# Shaping a nanobody against the ATP synthase gamma subunit

An asparagine sits at the end of a helix, beside a lysine and flanked by acidic residues. Its amide can both donate and accept hydrogen bonds. It belongs to our target, the mitochondrial ATP synthase gamma subunit (ATPC) of Arabidopsis thaliana.

Target sequence: ISTQVVRNRMKSVKNIQKITKAMKMVAASKLRAVQGRAENSRGLWQPFTALLGDNPSIDVKKSVVVTLSSDKGLCGGINSTVVKVSRALYKLNAGPEKEVQFVIVGEKAKAIMFRDSKNDIVLSVTELNKNPLNYAQVSVLADDILKNVEFDALRIVYNKFHSVVAFLPTVSTVLSPEIIEKESEIGGKLGELDSYEIEGGETKGEILQNLAEFQFSCVMFNAVLENACSEMGARMSAMDSSSRNAGEMLDRLTLTYNRTRQASITTELIEIISGASALEAAK

Starting nanobody (VHH): EVQLVESGGGVVQPGRSLRLSCAASGFTFSDYAMHWVRQAPGKGLEWIGNIYYSGSTFYNPSLKSLVTISRDDSTNTLYLQMNSLRAEDTAIYYCARLGKYYSWSGTRLSFDYWGKGTLVTVSS

Structure prediction before any mutation:
């Protein structure tokens, strides 16, 4: 039993408390910088989804799951949650003559899924959020995905931001032009679009392709911003909890230190009283 | 060491077919998407197509009807089948490996290794 060991541990816990408080403040600053943009971007794609349809349960042959995660940890369950949802989508959509492929954004989902899903991962991108994001940068990523993937349905998995203490695992579905056209023949939603297409001189297929590409870019932009907000909010909460836990551990170590000091003083007094032979001094 | 070695090039007559091979070594071939790219004399690089480790293929729309890309993971070999060759198909043909894990803030280019190329000359 050493009071120096307890004191050294107390110093380490104090340092952890300082670090976690600093990390909380950085996450709060980053959240402030992006939150308004995420909320404002929620409306970018809703009119297109209303027009083009968004049947998330549609049974298709080729599904691509775009999994959005963070590059840094210490953000609670943000990353494990999107991996769980992505795996559930794989189980629901894989089967005979059905393909499911993954596109992974962020280091944390890549690390988890590489171990057991590497054959299904077609693209992985990290450090997307290292610099402030804008629509143009996310649209280039969206173009890269579209050029390297064939799909009937794209399913974007992310954490939608609600507050620093609440985020919602969300799947946004974007359908291929071929599936949109097939569904419109059944449901009739694209009758309004057919009227506008004739005036433009473009074919229906060309217009649907352009709308689907734009829809995907807008959904990706919102999803990336939402997930960044959720990451920062979850990091704030995790850092706050870690700081409180460090404080509680420091309190317990303080009690242990005081009890250890009193036990050491008592032992020293017993040795002094009983040590007429000076046994420890002779050694 | 990662190595990509193309073979099968040479002089061929217009209208004929040609199959190029790319032997891969120094990495787990089955984990990577592979691409074919060509460069005609005096021109820039032209992307031909790719094949992912899942077997999915994508082609340059201008070449889609003329080429077929396949892979054999048991022999670590990438193939390019070209049909109905024309003089404009004269080029150096490269195989390239798509990096599966790239950083957005670094280079956007996904090709981390290239072969030395094989020359295909289409002439009578």
């Amino acid at each position: 039993i050493s009071t120096q060991v307890v004191r050294n541990r107390m110093k380490s816990v104090k340092n952890i408390q300082k670090i976690t408080k600093a990390m909380k403040m950085v996450a709060a600053s980053k959240l402030r910088a992006v939150q308004g943009r995420a909320e404002n971007s929620r409306g970018l794609w809703q009119p297109f989804t209303a027009l083009l349809g968004d049947n998330p349960s549609i049974d298709v042959k080729k599904s691509v799951v775009v999994t959005l995660s963070s590059d840094k940890g210490l953000c609670g369950g943000i990353n494990s949650t999107v991996v769980k949802v992505s795996r559930a989508l794989y189980k629901l959509n894989a089967g005979p003559e059905k393909e499911v492929q993954f596109v992974i954004v962020g280091e944390k989902a890549k690390a988890i899924m590489f171990r057991d899903s590497k054959n299904d991962i077609v693209l992985s991108v990290t450090e997307l959020n290292k610099n402030p994001l804008n629509y143009a940068q996310v649209s280039v990523l969206a173009d890269d995905i579209l050029k390297n993937v064939e799909f009937d349905a794209l399913r974007i998995v992310y954490n939608k931001f609600h507050s620093v203490v609440a985020f919602l695992p969300t799947v946004s579905t974007v359908l291929s032009p071929e599936i949109i056209e097939k569904e419109s023949e059944i449901g009739g939603k694209l009758g309004e679009l057919d009227s506008y297409e004739i005036e433009g001189g473009e074919t229906k297929g060309e217009i649907l392709q352009n709308l689907a590409e734009f829809q995907f870019s807008c959904v990706m932009f919102n999803a990336v911003l939402e997930n960044a907000c959720s990451e920062m909010g979850a990091r704030m909460s995790a850092m706050d909890s870690s700081s409180r836990n460090a404080g509680e551990m420091l309190d317990r170590l303080t009690l242990t230190y005081n009890r250890t000091r009193q036990a050491s003083i008592t032992t020293e007094l017993i040795e002094i009283i009983s040590g007429a032979s000076a046994l420890e001094a002779a050694k | 060491e990662v190595q990509l070695v193309e073979s099968g090039g040479g002089v061929v007559q217009p209208g004929r077919s040609l199959r190029l091979s790319c032997a891969a070594s120094g990495f787990t071939f089955s984990d990577y998407a592979m691409h074919w790219v060509r460069q005609a004399p005096g021109k820039g690089l032209e992307w031909i197509g790719n094949i992912y480790y899942s077997g999915s293929t994508f082609y340059n729309p201008s070449l889609k009807s003329l080429v077929t890309i396949s892979r054999d993971d048991s022999t670590n070999t990438l193939y390019l089948q070209m049909n109905s060759l024309r003089a404009e198909d004269t080029a150096i043909y490269y195989c390239a490996r798509l990096g599966k894990y790239y950083s957005w803030s670094g280079t956007r280019l996904s090709f981390d290794y290239w072969g030395k190329g094989t020359l295909v000359t289409v002439s009578s």

All structures and binding effects here are computed, not measured, and may be mistaken. Numbering runs sequentially along each chain, without an antibody scheme. Each candidate mutates the running best, initially the starting nanobody, which has no reliable placement on the target.

## Gly99Pro/Thr107Pro

What is the net effect on binding of putting Gly99Pro/Thr107Pro into CDR3, the third binding loop? None is predicted, and the starting design stays. Prolines restrict a loop's backbone, but this candidate fares just as poorly and still cannot be placed reliably.

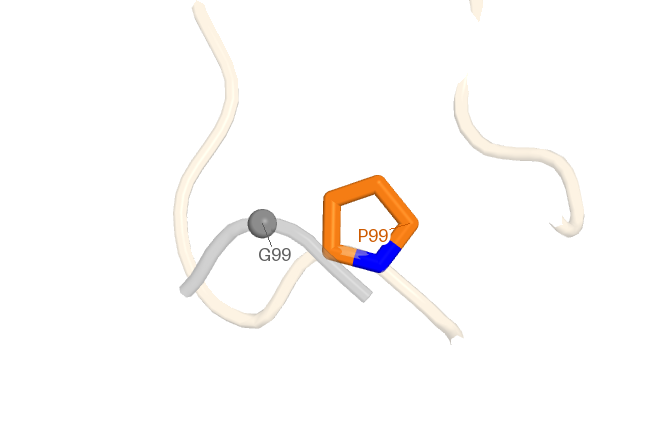
Gly99Pro, with no target residue near enough to draw; close-ups show old side chains in gray, new ones in orange and target residues in blue. Here and below, any dashes link polar atoms that lie close in one sampled model; the discussion ignores those that don't recur across predictions.

## Ala33Trp/Gly99Pro

Is Ala33Trp/Gly99Pro expected to keep, gain or lose binding? It is predicted to gain, and becomes the running best. A large aromatic enters CDR1 alongside the CDR3 proline. The binder's placement remains uncertain, so no contact explains the improvement.

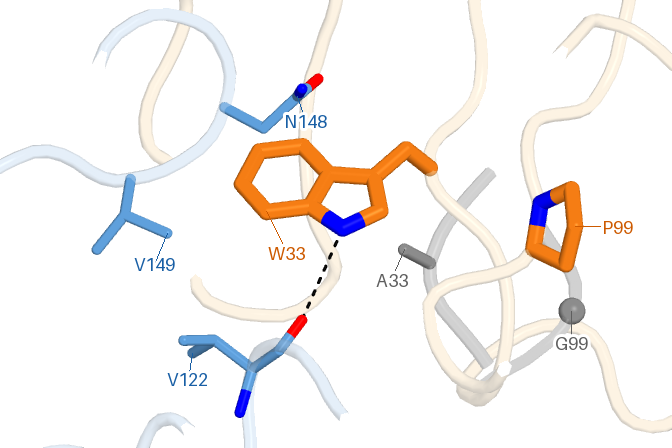
Ala33Trp/Gly99Pro with target Val122, Asn148 and Val149.

## Trp33Thr/Leu98Ile

How does Trp33Thr/Leu98Ile affect binding strength? Predicted strength increases greatly, and both mutations are carried forward.

A defined interface now appears. In CDR1, Thr33 rests against target Asn148 and hydrogen-bonds to its backbone, while Ile98 in CDR3 lies against the same asparagine. A small hydroxyl-bearing residue plausibly fits here better than tryptophan, though the two mutations cannot be credited separately.

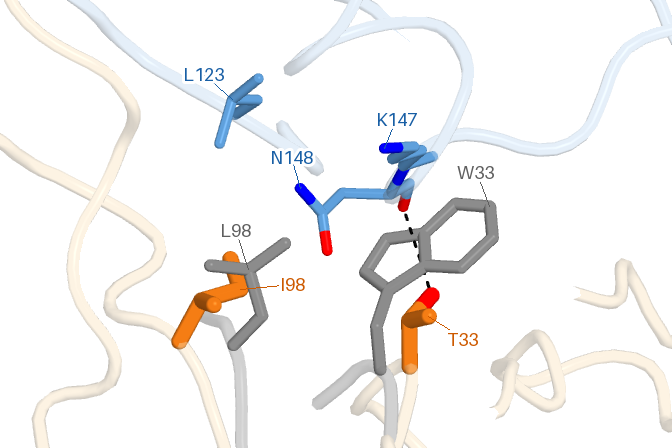
Trp33Thr/Leu98Ile, with the earlier binder overlaid on the new pose, beside target Leu123, Lys147 and Asn148.

## Thr33Ala/Ile98Leu/Ser105Pro

What happens to binding overall with Thr33Ala/Ile98Leu/Ser105Pro? A large loss is predicted, so the running best stands.

The binder no longer settles into a reliable position. Alanine lacks the hydroxyl that bonded to target Asn148, and leucine branches differently from isoleucine. Ser105 in CDR3 had no lasting contact, but a proline there could also distort the loop.

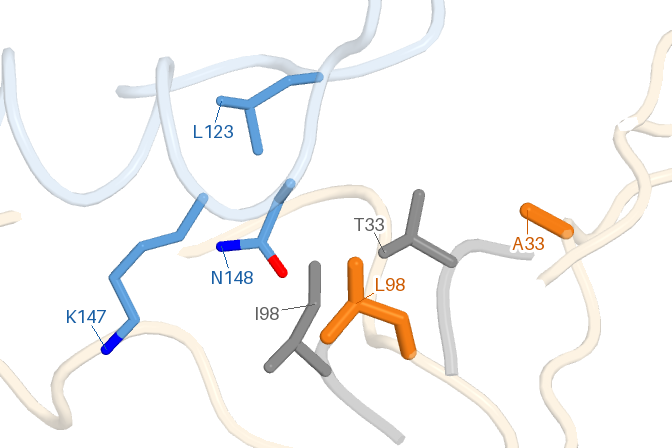
Thr33Ala/Ile98Leu with target Leu123, Lys147 and Asn148.

## Asp31Arg/Thr33Ala/Ile98Leu

Should we expect Asp31Arg/Thr33Ala/Ile98Leu to keep, gain or lose binding? It is predicted to lose heavily and is set aside.

Position 31 in CDR1 makes no consistent contact with either charge. Binder Leu98 still meets target Asn148, but Ala33 does not, and the binder's unchanged His35 loses its hydrogen bond to that asparagine. A weakened polar network is a plausible cause.

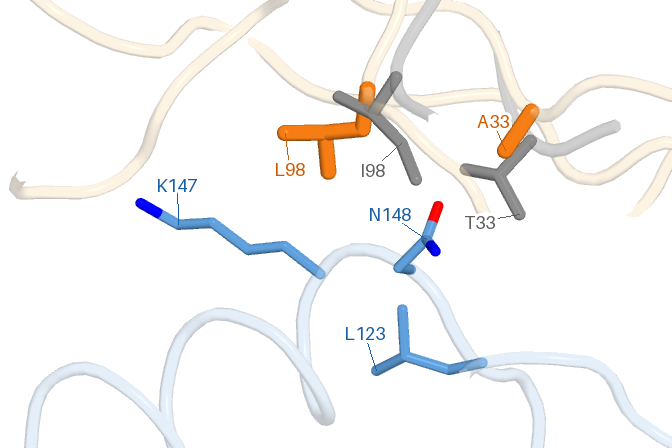
The Thr33Ala/Ile98Leu portion of this candidate, near target Leu123, Lys147 and Asn148.

## Thr33Ser/Ile98Tyr

What impact does Thr33Ser/Ile98Tyr have on binding strength? Computed strength is about the same, and the running best stays.

Binder Ser33 only grazes target Asn148, without threonine's hydrogen bond, and the backbone of binder Leu109 loses its bond to target Asp144. However, Tyr98 reaches beyond target Asn148 to Leu123 and Asp144. The ring's wider packing may offset the losses.

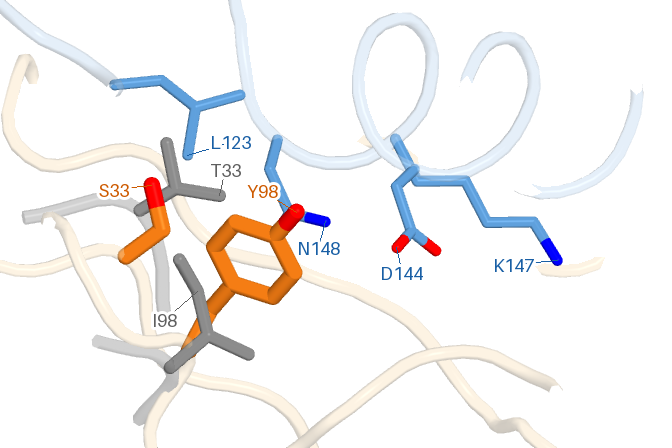
Thr33Ser/Ile98Tyr with target Leu123, Asp144, Lys147 and Asn148.

## Thr33Ala/Ile98Leu/Thr107Tyr

What is the net effect of giving the running best Thr33Ala/Ile98Leu/Thr107Tyr? A loss in binding is predicted, and nothing is kept.

In CDR3, Tyr107 merely brushes target Val140 and Asp144, as threonine did. Binder Leu98 stays against target Asn148, but Ala33 hardly reaches it and His35 no longer bonds to it. Binder Trp47 and Phe58 also leave target Lys147. The recurring Ala33/Leu98 pair looks unfavorable, although it never appears alone.

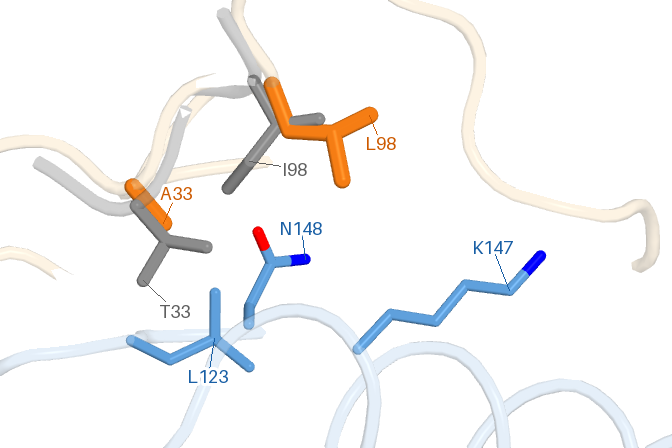
Target Leu123, Lys147 and Asn148 around Thr33Ala/Ile98Leu.

## Ser56Arg/Arg97Lys/Ile98Phe/Leu109Glu

Is Ser56Arg/Arg97Lys/Ile98Phe/Leu109Glu likely to keep, gain or lose binding? A gain is predicted, making this the running best.

In CDR2, Arg56 replaces serine's hydrogen bond to target Glu150 with salt bridges to Glu150, Asp152 and Glu178. Binder Phe98 spreads across target Leu123, Asp144 and Asn148, where isoleucine met only the asparagine. Elsewhere in CDR3, position 97 remains without a stable contact, and Glu109 gives up leucine's packing and backbone bond to target Asp144. Either the ring or the salt bridges could explain the gain, but this candidate cannot separate them.

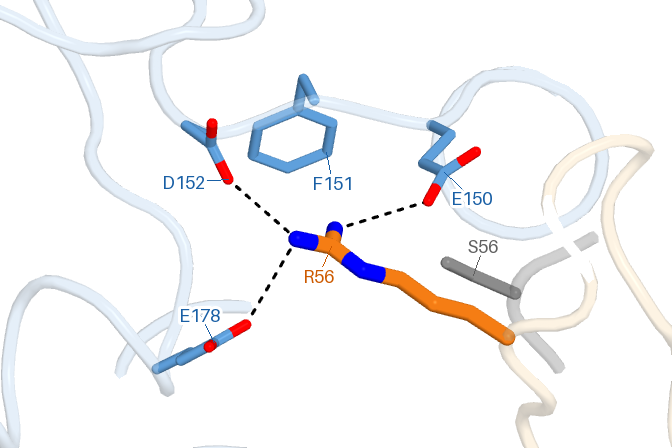
Ser56Arg with target Glu150, Phe151, Asp152 and Glu178.

## Arg56Ser

How does Arg56Ser alone affect binding strength? Predicted strength is essentially unaffected, so the running best retains Arg56.

Serine trades the salt bridges for a hydrogen bond to target Glu150. Binder Tyr53 gains packing against target Gln101, while binder Phe58 leaves target Gln209. The bridges apparently add little, perhaps because exposed charges are already well served by water. That points toward Phe98 for the previous gain, without proving it.

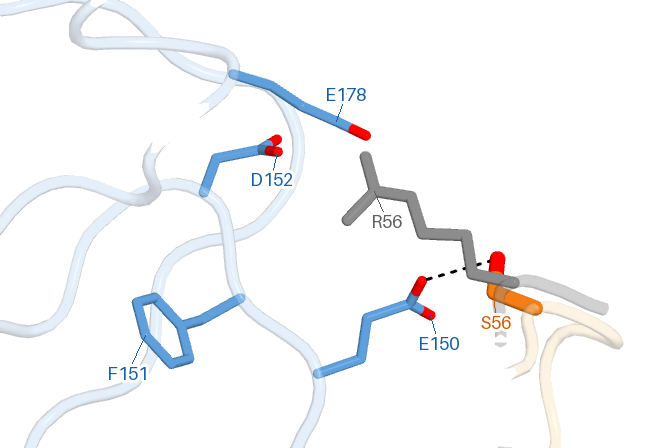
Arg56Ser with target Glu150, Phe151, Asp152 and Glu178.

## Arg56Ser/Lys97Arg

What net change in binding follows from Arg56Ser/Lys97Arg? Practically none is computed, and the running best holds. Binder Ser56 again bonds to target Glu150 in place of the salt bridges, and neither basic residue at binder position 97 steadily engages the target. Binder Tyr53 loses its hydrogen bond to target Lys62 at no evident cost.

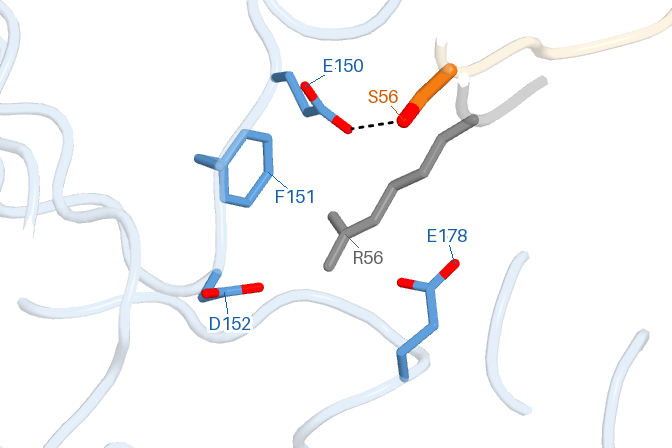
The Arg56Ser mutation of this pair, near target Glu150, Asp152 and Glu178.

## Tyr53His/Arg56Ser/Lys97Arg

Would Tyr53His/Arg56Ser/Lys97Arg keep, gain or lose binding? It is expected to keep it, without displacing the running best.

Binder positions 56 and 97 behave as in the previous candidate. In CDR2, Tyr53 had hydrogen-bonded to target Lys62 and Gln101, whereas the shorter histidine just skims Gln101. Those bonds therefore seem dispensable.

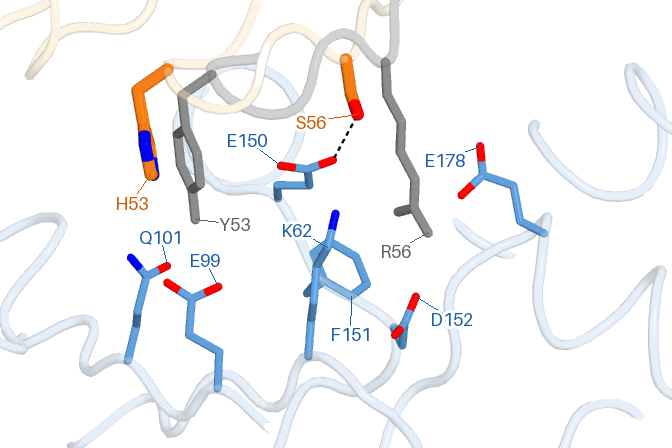
Tyr53His/Arg56Ser with target residues including Lys62, Glu99, Gln101 and Glu150.

## Thr33Val

What does Thr33Val do to binding strength? Modelled strength hardly changes, and Thr33 stays.

Valine has threonine's branched shape without its hydroxyl, so it still nestles against target Asn148 but cannot make the hydrogen bond. Binder Tyr52 and Phe58 lose packing against target Asn148 and Gln209, respectively. This single mutation suggests that shape matters more at position 33 than the bond does.

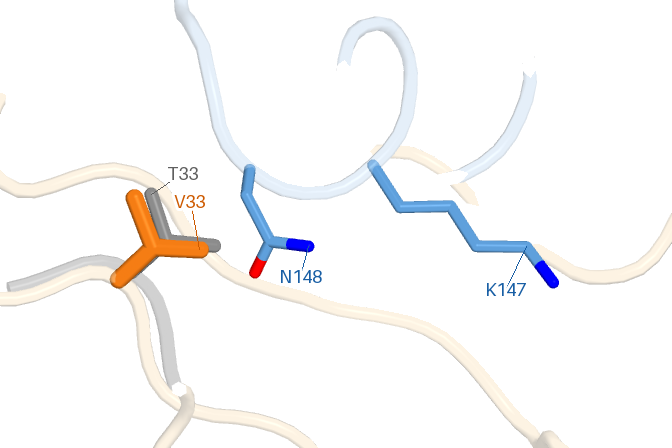
Thr33Val beside target Lys147 and Asn148.

## Tyr53Arg/Arg56Ser

What is the net effect on binding of Tyr53Arg/Arg56Ser? A gain is predicted, and this candidate becomes the running best.

Binder Arg53 exchanges tyrosine's bonds to target Lys62 and Gln101 for a salt bridge with target Glu99. Binder Ser56 returns to hydrogen-bonding with target Glu150, and binder Tyr101 gains contact with target Lys110. Because Arg56Ser alone was neutral, Arg53 is the likelier source of the gain. Where a charge sits appears to matter.

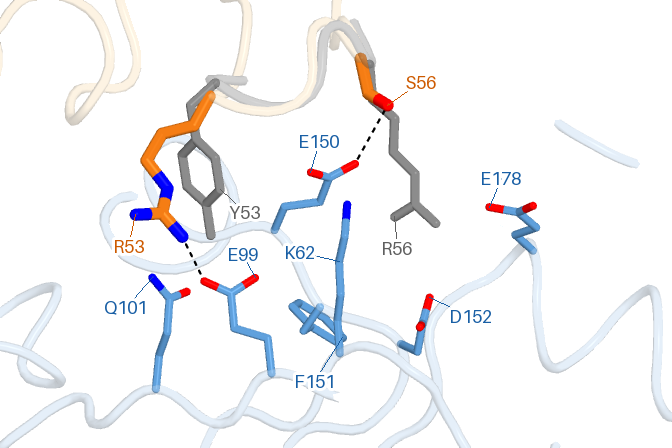
Tyr53Arg/Arg56Ser with target residues including Lys62, Glu99, Gln101 and Glu150.

## Thr33Ser/Arg53Tyr/Ser56Arg

Is Thr33Ser/Arg53Tyr/Ser56Arg expected to keep, gain or lose binding? The prediction is a loss, so the mutations are dropped.

Binder Tyr53 recovers its bonds to target Lys62 and Gln101 but forfeits the bridge to Glu99, while binder Ser33 loses the bond and most of the contact with target Asn148. Binder Arg56 bridges to target Glu150 and binder Phe58 gains contact with target Leu146, apparently without making up the difference.

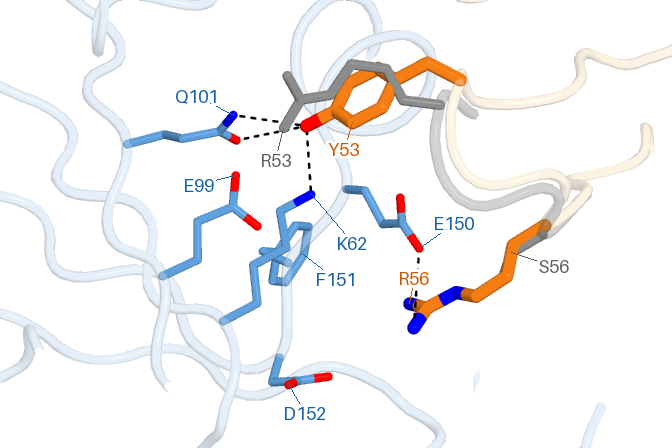
Arg53Tyr/Ser56Arg with target residues including Lys62, Glu99, Gln101 and Glu150.

## Phe98Lys

How does binding strength respond to Phe98Lys? Predicted strength decreases, and Phe98 stays.

Lysine forms a salt bridge with target Asp144 and still touches Asn148, but the ring's packing against Leu123 and Asp144 disappears. The backbone of binder Gly106 gains a bond to target Gln137, while binder Tyr101 leaves target Lys110. Broad packing seems worth more here than a charge pair, possibly because stripping water from lysine is costly.

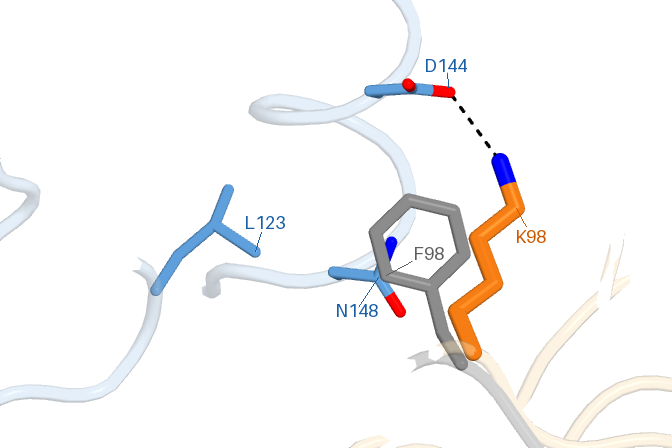
Phe98Lys with target Leu123, Asp144 and Asn148.

## What this target wants from a binder

The overall best carries Ala33Thr/Tyr53Arg/Arg97Lys/Leu98Phe/Gly99Pro/Leu109Glu. It is predicted to bind far better than the starting nanobody, with a confidently modelled interface.

Final sequence: EVQLVESGGGVVQPGRSLRLSCAASGFTFSDYTMHWVRQAPGKGLEWIGNIYRSGSTFYNPSLKSLVTISRDDSTNTLYLQMNSLRAEDTAIYYCAKFPKYYSWSGTRESFDYWGKGTLVTVSS

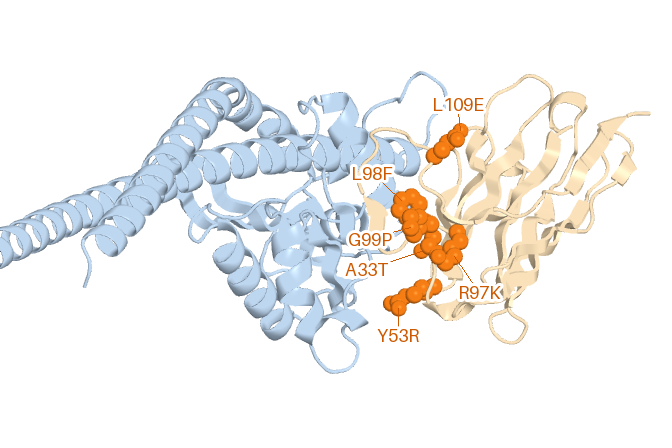
The whole final complex, with the target pale blue, the binder pale orange and side chains that differ from the start as orange spheres.

The predictions favor a binder that surrounds target Lys147 and Asn148, using Thr33, His35, Trp47, Asn50, Tyr52, Phe58 and Phe98. Alongside, CDR3 residues Lys100 to Trp104 pair backbone to backbone with the target strand at Ser124 and Thr126. Binder Trp104 covers a largely hydrophobic patch including target Val125, Leu128, Val140 and Leu141, and binder Arg108 bridges to target Asp143. That strand-pairing stretch and Arg108 were never mutated, so their importance is inferred from contacts.

Among the binder positions varied, the predictions favor a small branched residue at 33, either threonine or valine, an aromatic ring at 98, and arginine at 53 facing target Glu99. Serine suffices at 56, and either lysine or arginine serves at 97. Pro99 and Glu109 are carried along without isolated evidence of benefit. The predictions argue against pairing Ala33 with Leu98, against trading the ring at 98 for lysine, and probably against tryptophan's bulk at 33.